# Tuning a minibinder against a lipoyl-binding domain

An exposed lysine is the landmark of this site, sitting on the hairpin turn where domains of this family carry their lipoyl cofactor. Around it lie a hydrophobic strand, a neighbouring loop and several acidic side chains. The target is a lipoyl-binding domain-containing protein from Alicyclobacillaceae.

Target sequence: MDVVLPPLGEHVEACVLTQWLKQVGEVVAMDEPLVEVTTDKVTVEVPAECAGVIRELLVQPGDTVRPGQVICRIDPAGIR

Starting binder: PYSFNFNINYSSSSSSTVFYIIYIIDELLEKLSEDDEEQLEFLSDAIKSLSEFFRRGKELSPSFRRQLFKYLVYLLYLHDEIEERLEERRQ

Co-folded model of the target and the binder:
Amino acid sequence: MDVVLPPLGEHVEACVLTQWLKQVGEVVAMDEPLVEVTTDKVTVEVPAECAGVIRELLVQPGDTVRPGQVICRIDPAGIR
Amino acid sequence: PYSFNFNINYSSSSSSTVFYIIYIIDELLEKLSEDDEEQLEFLSDAIKSLSEFFRRGKELSPSFRRQLFKYLVYLLYLHDEIEERLEERRQ
């Protein structure tokens, strides 16, 4: 499942990915903090939109990300 | 200047605490509804305080984390809207 960065304000066009709060191979629960991003107004922990195992992290800390960009991939079937 | 401080160490997983915070912010925004500059200052303080509370509230239930996150995003949209309104008035 592709996970995208949600909109964080009407005029937020780019954010900086500050750090991942989960790593590849870890289990994440729905609504558990997944990633920290920084905008011009706030630094916020974005919660996971689904539960599963983290398979890929597509963006590195310090990179610029945009709302709607795929930032990681989560495997919901991996949590059995 | 109006200052808002969330020093709530009451019950980190309590739904009534989250609901009360949202209620208080909404009530104060309504009270300031005719003063864009004061609303903007209050929103800036509320956004910072709520963001810090959210980050430090590791014992919050998942559903309350989602509620706080969505509400924080709503406040960010409102802040943008009020900034635009103020810029138009200063023309």
């Amino acid at each position: 499942m592709d996970v995208v960065l949600p909109p964080l304000g009407e005029h937020v066009e780019a954010c900086v990915l500050t750090q991942w709060l989960k790593q590849v191979g870890e289990v994440v629960a729905m609504d558990e903090p997944l990633v920290e991003v920084t905008t011009d107004k706030v630094t916020v922990e974005v919660p996971a939109e689904c539960a599963g195992v983290i398979r890929e992290l597509l963006v590195q800390p310090g990179d610029t990300v945009r709302p709607g960009q795929v930032i990681c991939r989560i495997d919901p079937a991996g949590i059995r | 200047p109006y200052s808002f401080n969330f020093n709530i160490n009451y019950s980190s997983s309590s739904s009534s605490t989250v609901f009360y915070i949202i209620y208080i912010i909404d009530e104060l925004l309504e009270k300031l509804s005719e003063d864009d500059e004061e609303q903007l200052e209050f929103l800036s303080d509320a956004i910072k305080s709520l963001s810090e509370f959210f980050r430090r509230g590791k014992e919050l239930s998942p559903s309350f984390r989602r509620q706080l996150f969505k509400y924080l995003v709503y406040l960010l949209y409102l802040h943008d809207e009020i900034e635009e309104r103020l810029e138009e008035r200063r023309q």

Every structure and binding effect described here comes from prediction, not from a laboratory test.

The 91-residue binder meets the target through helices 2 and 3. Each trial applies several swaps to the parent sequence, the best design so far, and is compared with it. Swaps always refer to binder positions.

## 1. I47T + F69Y + D80E

Binder Ile47 rests on target Val42, and Phe69 lies against the target's Pro6, Leu8, Val44, Val46 and Pro47. Binder Asp80 pairs with the landmark, Lys41, and hydrogen-bonds to the target backbone at Glu10 and His11.

With these swaps, predicted binding goes down. No reliable pose emerges, though adding hydroxyls at hydrophobic contacts is a plausible cost. The parent sequence stays.

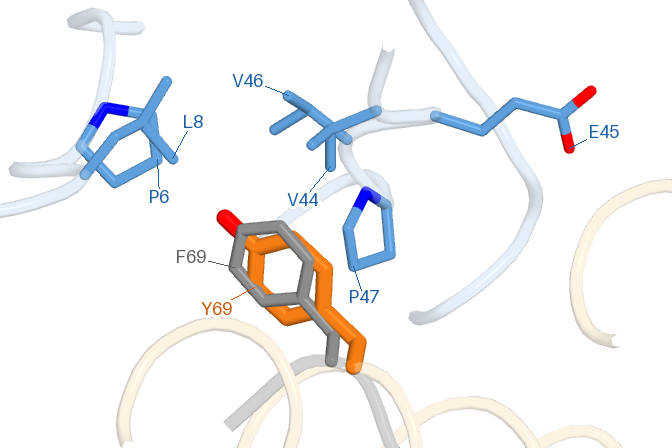
F69Y beside target Pro6, Leu8 and Val44 to Pro47, with the old side chain gray, the new one orange and the target's residues blue. Only one of the repeated predictions is pictured each time, with dashes for its possible hydrogen bonds; some don't hold up in repeat predictions, and the text doesn't count them.

## 2. S51G + F54Q

In helix 2, Ser51 grazes target Val42 and Thr43, while Phe54 leans on target Glu45.

For this pair, computed binding is higher, and both swaps carry forward. Gln54 keeps the packing and adds a hydrogen bond to the Glu45 backbone, which a phenyl ring cannot do. Binder Arg55 now reaches target Thr43 and Arg65 forms a salt bridge with Glu45, although His79 loses its hydrogen bond to target Lys41. Glycine may let the helix settle closer, but neither swap is tested alone.

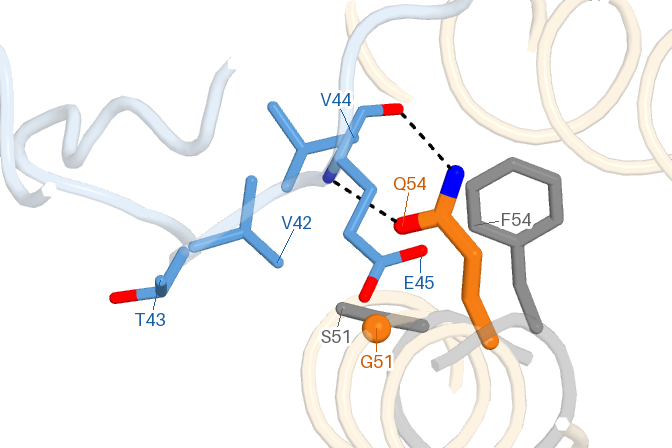
F54Q and S51G beside target Val42 to Glu45.

## 3. F69Y + L76E

In helix 3, Phe69 covers the target's hydrophobic patch, and Leu76 touches target Leu8, Lys41 and Val42.

With both swaps present, the binder's hold is predicted to loosen sharply. The variant cannot be placed with confidence. Burying a carboxylate beside leucine and valine is probably costly, even with a lysine nearby. Neither swap is kept.

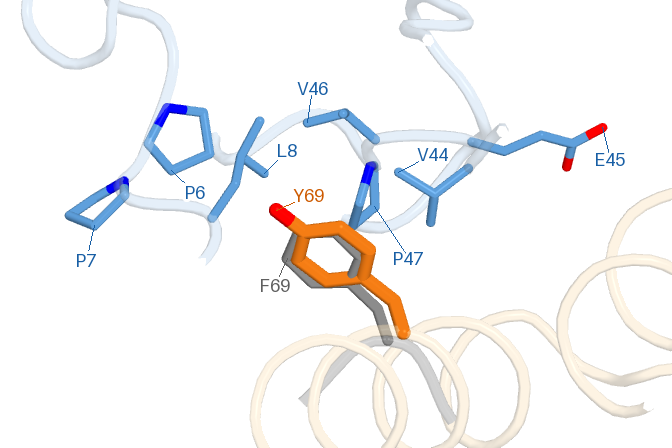
F69Y beside target Pro6 to Leu8 and Val44 to Pro47.

## 4. G51M + R65P + F69Y + Y77L

Binder Gly51 skims target Val42 and Thr43, Arg65 engages Pro33 and Glu45, Phe69 covers the patch, and Tyr77 lies on the target's Gly9 and Glu10.

Engineered into the parent sequence, these swaps greatly loosen modelled binding and are dropped. The pose is uncertain. Proline cannot make the salt bridge and may distort helix 3, but any of the four could contribute.

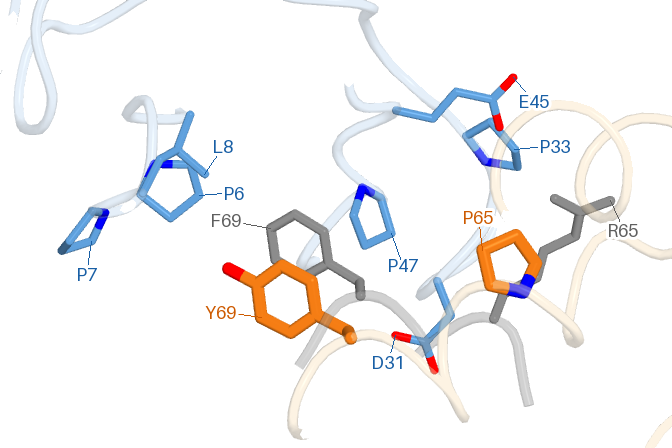
F69Y and R65P, laid onto the earlier design's pose, near target Leu8, Pro33, Glu45 and Pro47.

## 5. F19Y + F53Y + P62A + R65K

Binder Phe19 and Phe53 make no lasting target contact. Pro62 brushes target Met30 and Asp31, while Arg65 touches Pro33 and pairs with Glu45.

This variant is predicted to bind more tightly and becomes the parent sequence. Lys65 keeps the salt bridge without touching Pro33, Ala62 makes only light contact, and both tyrosines stay off the target. Binder Arg55 gains target Glu36, while Leu72 loosens from target Val44 and Glu83 loses its bridge to Lys41. These mixed changes do not clearly explain the gain.

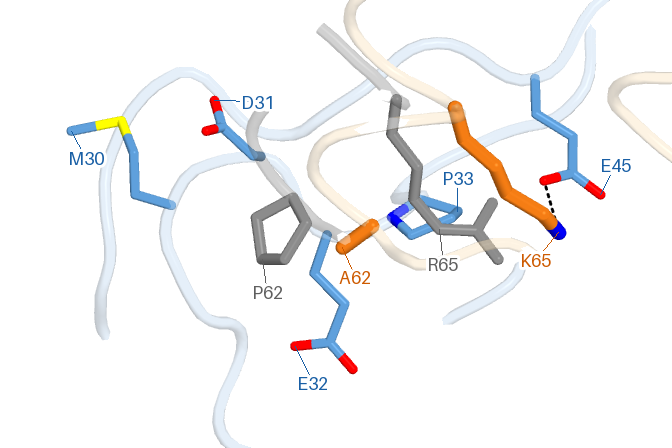
R65K and P62A near target Met30 to Pro33 and Glu45.

## 6. K65R + V73K + D80H + E84L

Binder Lys65 pairs with target Glu45, and Val73 grazes Pro7 and Leu8. Asp80 grips the target's Glu10, His11 and Lys41, while Glu84 sits near the like-charged Glu10.

Predicted binding goes down steeply, so the parent sequence stands. Arg65 regains target Pro33 and Lys73 bonds to the Pro7 backbone, but His80 retains only packing on His11, and Leu84 makes no steady contact. Binder Leu76 and Tyr77 lose target Leu8 and Gly9, respectively, suggesting a poorer fit along that loop.

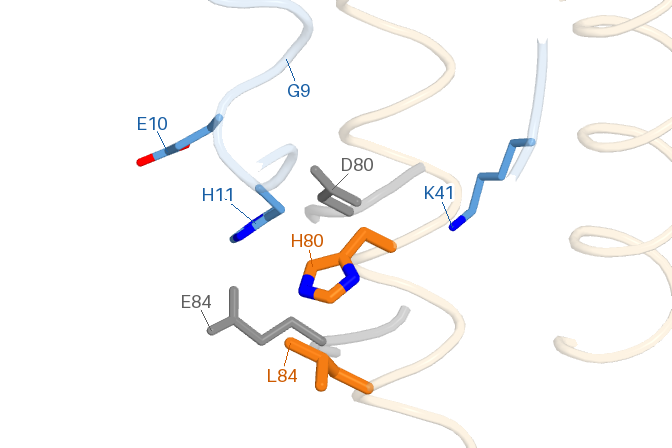
D80H and E84L near target Gly9, Glu10, His11 and Lys41.

## 7. G51Q + A62S + K65R

Binder Gly51 barely meets target Val42 and Thr43, Ala62 brushes Asp31 to Pro33, and Lys65 pairs with Glu45.

For this combination, computed binding is much lower, and it is set aside. Ser62 stays peripheral, and Arg65 again touches target Pro33. Gln51 packs on Val42 and Thr43, but binder Arg55 loses target Glu36 and Thr43, including a backbone hydrogen bond. A larger residue at 51 may crowd out its neighbour one helical turn away.

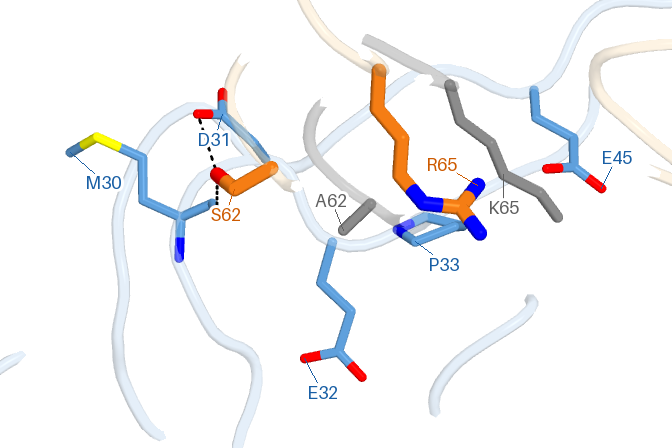
K65R and A62S near target Met30 to Pro33 and Glu45.

## 8. R55K + R66T + L76F + D80E

Binder Arg55 spans target Glu36, Thr43 and Glu45, and Arg66 pairs with Asp31 while touching Pro47. Leu76 and Asp80 both meet target Lys41 and the loop from Leu8 to His11.

Given these swaps, the hold is expected to loosen markedly, and none is kept. Lys55 hardly reaches its partners, and Thr66 trades the salt bridge for a backbone hydrogen bond. Phe76 loses target Leu8, and Glu80 keeps only His11. Preserving charge, as at 55 and 80, apparently does not preserve geometry.

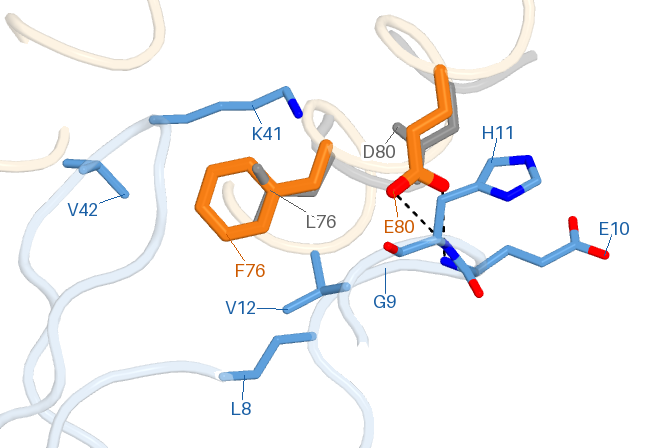
D80E and L76F near target Leu8 to Val12, Lys41 and Val42.

## 9. L72I + L76I + D80A

Binder Leu72 grazes target Val44, and Leu76 packs on Leu8, Lys41 and Val42. Asp80 has its salt bridge to target Lys41 and its backbone bonds at Glu10 and His11.

Built into the parent sequence, these swaps tighten predicted binding, and all carry forward. Ile72 reaches target Val42, Ile76 meets Gly9 and Lys41, and Ala80 simply rests on Glu10. Binder Val73 firms up against target Leu8, while His79 leaves Lys41. Better packing and one less acid near Glu10 may outweigh the lost polar bonds, though the contributions cannot be separated.

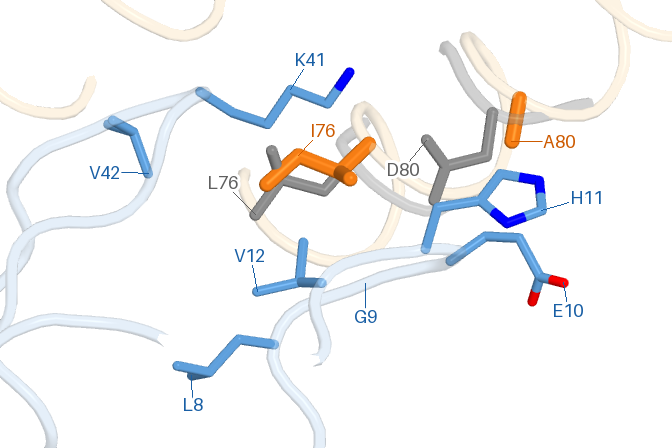
L76I and D80A near target Leu8 to Val12, Lys41 and Val42.

## 10. Q54S + R66N + F69A + V73P

Binder Gln54 bonds to the target's Glu45 backbone, Arg66 pairs with Asp31, Phe69 covers the patch, and Val73 touches Leu8.

This variant is modelled to bind far less tightly and is discarded. It has no dependable pose. Removing the central ring and a salt bridge while putting proline mid-helix offers several likely causes.

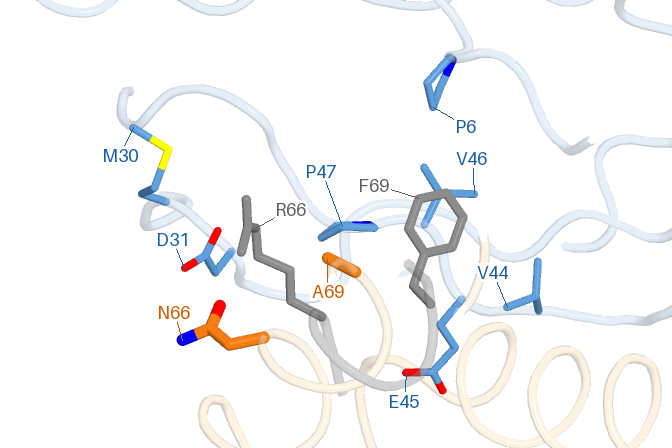
F69A and R66N, laid onto the earlier design's pose, near target Pro6, Asp31 and Val44 to Pro47.

## 11. D26N + Y77D

Binder Asp26, in helix 1, has no steady target contact. Tyr77 lies on target Gly9 and Glu10.

Predicted binding stays about where it was, and the parent sequence is retained. Asn26 remains off the target. Asp77 keeps Gly9 and bonds to the Glu10 backbone, but brings like charges together, so benefit and cost may cancel. Binder Arg55 and Glu84 gain polar contacts with target Glu36 and His11, respectively, while Ala80 loses Glu10.

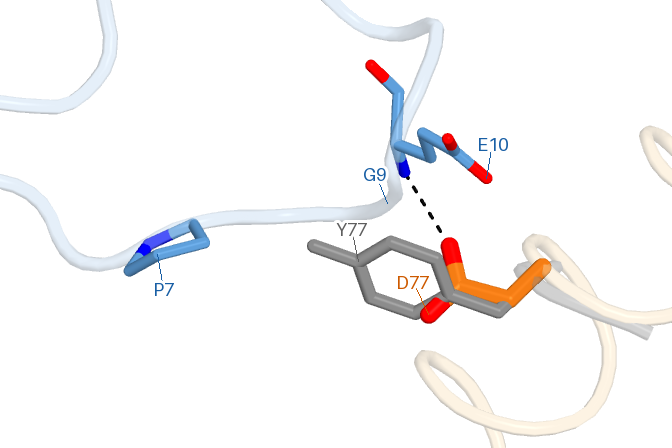
Y77D beside target Pro7, Gly9 and Glu10.

## 12. I47L + A62G + I72A + A80M

Binder Ile47 touches target Lys41 and Val42, and Ile72 also meets Val42. Ala62 skims the target's Asp31 to Pro33, and Ala80 rests on Glu10.

For this set, computed binding is far lower, and the swaps are dropped. No trustworthy pose is found. Reshaping one contact with target Val42 while shrinking another may undo the packing there.

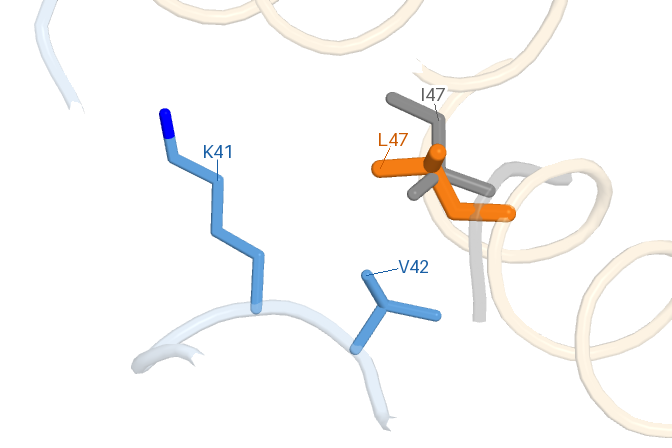
I47L beside target Lys41 and Val42.

## 13. K48R + Q54R + I76M + A80G

Binder Lys48 grazes target Lys41 and Val42, and Gln54 bonds to the Glu45 backbone. Ile76 meets the target's Gly9 and Lys41, and Ala80 touches Glu10.

With these in place, the hold is predicted to loosen greatly, leaving the parent sequence unchanged. Without a credible pose the cause is unclear, although glycine could destabilize helix 3.

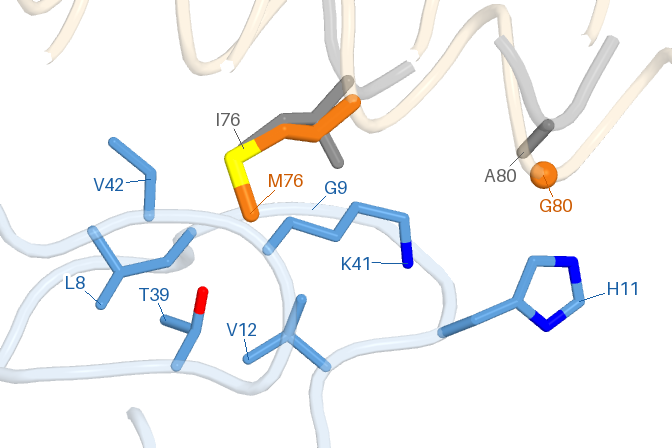
I76M and A80G near target Leu8, Gly9, His11, Lys41 and Val42.

## 14. Q54Y + A62P + Y77E

Binder Gln54 engages target Glu45, Ala62 sits lightly by Asp31 to Pro33, and Tyr77 covers Gly9 and Glu10.

Introduced together, these swaps strongly loosen modelled binding and are not kept. The placement is again uncertain. Tyrosine may be unable to reproduce glutamine's backbone bond. Pro62 was present in earlier parents, and an acid at 77 was tolerated in trial 11, so neither is an obvious cause.

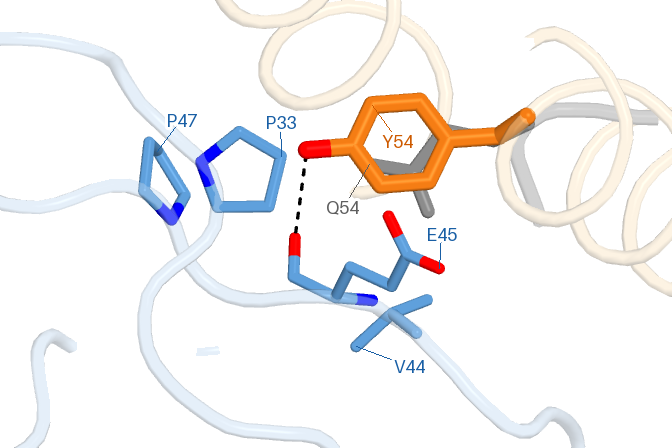
Q54Y beside target Pro33, Val44, Glu45 and Pro47.

## 15. Q54V + F69Y + Y77Q

The binder's Gln54, Phe69 and Tyr77 contact the target's Glu45, hydrophobic patch and Gly9–Glu10 stretch, respectively.

This variant is expected to bind much less tightly, so the parent sequence remains. Val54 cannot make the hydrogen bond, Tyr69 loses target Pro6, and Gln77 loses Gly9. Binder Arg66 and Ile72 also slip from target Pro47 and Val42. Tyrosine's hydroxyl may suit the nonpolar patch poorly, but it is never tested alone.

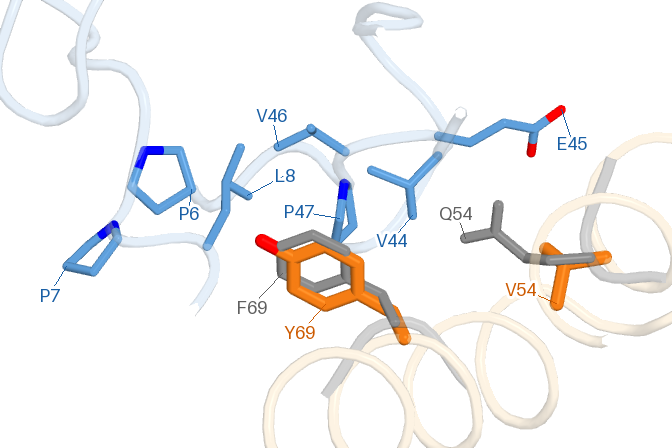
F69Y and Q54V near target Pro6 to Leu8 and Val44 to Pro47.

## 16. F42M + I76L

Binder Phe42 has no lasting target contact, while Ile76 touches target Gly9 and Lys41.

Predicted binding goes down, and both swaps are left behind. Leu76 returns to target Leu8, Lys41 and Val42, giving up Gly9. Binder His79 regains target Lys41 as Ile47 loses it. Isoleucine's shape may fit better, or Met42, still off the target, may disturb the binder's own packing.

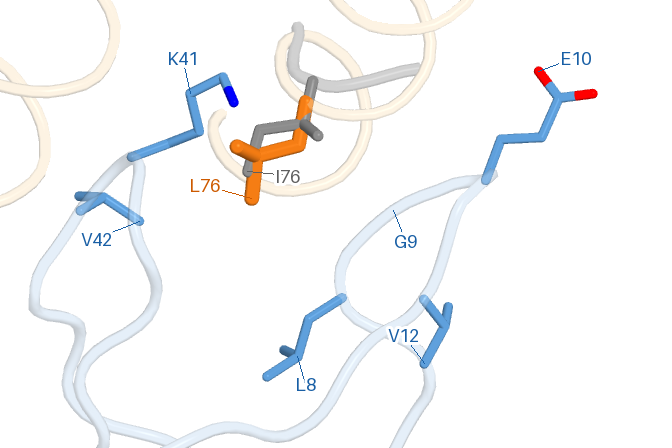
I76L near target Leu8 to Glu10, Lys41 and Val42.

## 17. K48E + F69V

Binder Lys48 only brushes target Lys41 and Val42, whereas Phe69 spans Pro6, Leu8, Val44, Val46 and Pro47.

For this pair, computed binding is far lower, and neither is kept. Glu48 forms no salt bridge with target Lys41, and Val69 merely grazes Val44 and Glu45. Valine seems too small to cover the patch, making lost packing the likeliest explanation.

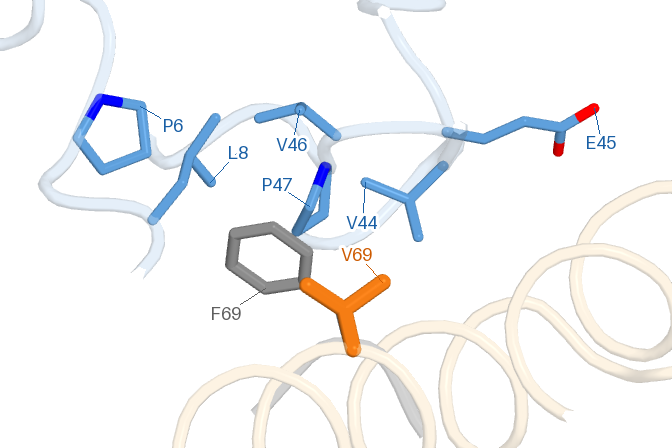
F69V beside target Pro6, Leu8 and Val44 to Pro47.

## 18. I72V + Y77F

Binder Ile72 packs on target Val42, and Tyr77 on Gly9 and Glu10.

With both swaps, the hold is predicted to loosen, so the parent sequence stays. Both new residues keep the same partners, and binder Arg55 even gains target Val44 and a salt bridge to Glu36. The contacts do not explain the decline.

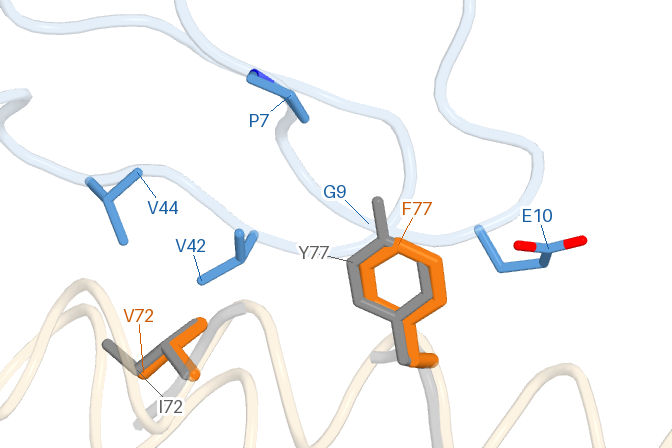
Y77F and I72V near target Pro7, Gly9, Glu10, Val42 and Val44.

## 19. R55M + A62V + K65L + R66W

Binder Arg55 spans target Glu36, Thr43 and Glu45, and Ala62 skims Asp31 to Pro33. Lys65 and Arg66 pair with the target's Glu45 and Asp31, respectively.

Placed in the parent sequence, these swaps sharply loosen predicted binding and are dropped. No convincing pose remains. Replacing three positive side chains with hydrophobic ones probably leaves this acidic surface without partners.

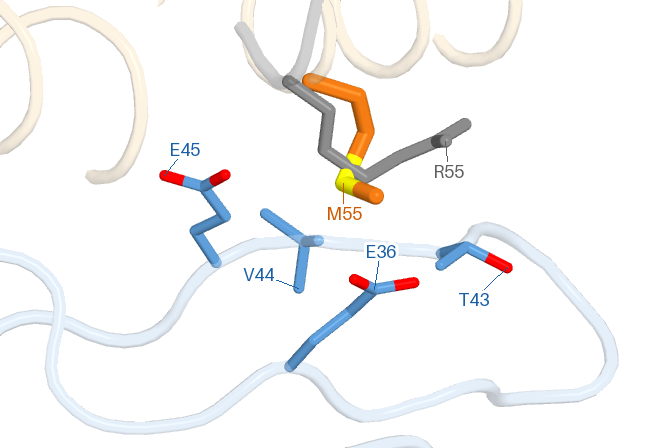
R55M, laid onto the earlier design's pose, near target Glu36 and Thr43 to Glu45.

## What this target wants from a binder

The best design comes from trial 9 and carries F19Y + S51G + F53Y + F54Q + P62A + R65K + L72I + L76I + D80A. It is predicted to bind far better than the start, with a confidently modelled interface.

Final binder: PYSFNFNINYSSSSSSTVYYIIYIIDELLEKLSEDDEEQLEFLSDAIKSLGEYQRRGKELSASFKRQLFKYIVYLIYLHAEIEERLEERRQ

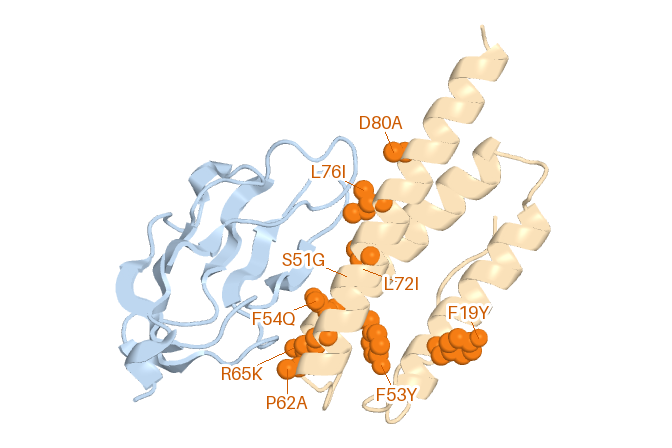
The whole final complex, with the target pale blue, the binder pale orange and side chains that differ from the start as orange spheres.

The predictions favor a hydrophobic centre. Binder Phe69 covers the target's Pro6, Leu8, Val44, Val46 and Pro47, while Ile47, Ile72, Val73 and Ile76 pack around target Leu8, Gly9, Lys41 and Val42. A salt bridge to the landmark lysine appears dispensable.

Beside that centre, they favor polar partners for the target's strand and acids: Gln54 for the Glu45 backbone, Arg55 for Thr43 and Glu36, Lys65 for Glu45, and Arg66 for Asp31. Small residues suit binder positions 51 and 80, with alanine preferred at 80. Position 77 seems more permissive, though tyrosine is never bettered.

The predictions argue against shrinking or hydroxylating Phe69, adding bulk at 51, placing an acid at 76, putting proline within helix 3 at 65 or 73, and removing the positive charges. Because the swaps always come in groups, each of these preferences is an inference from combined results.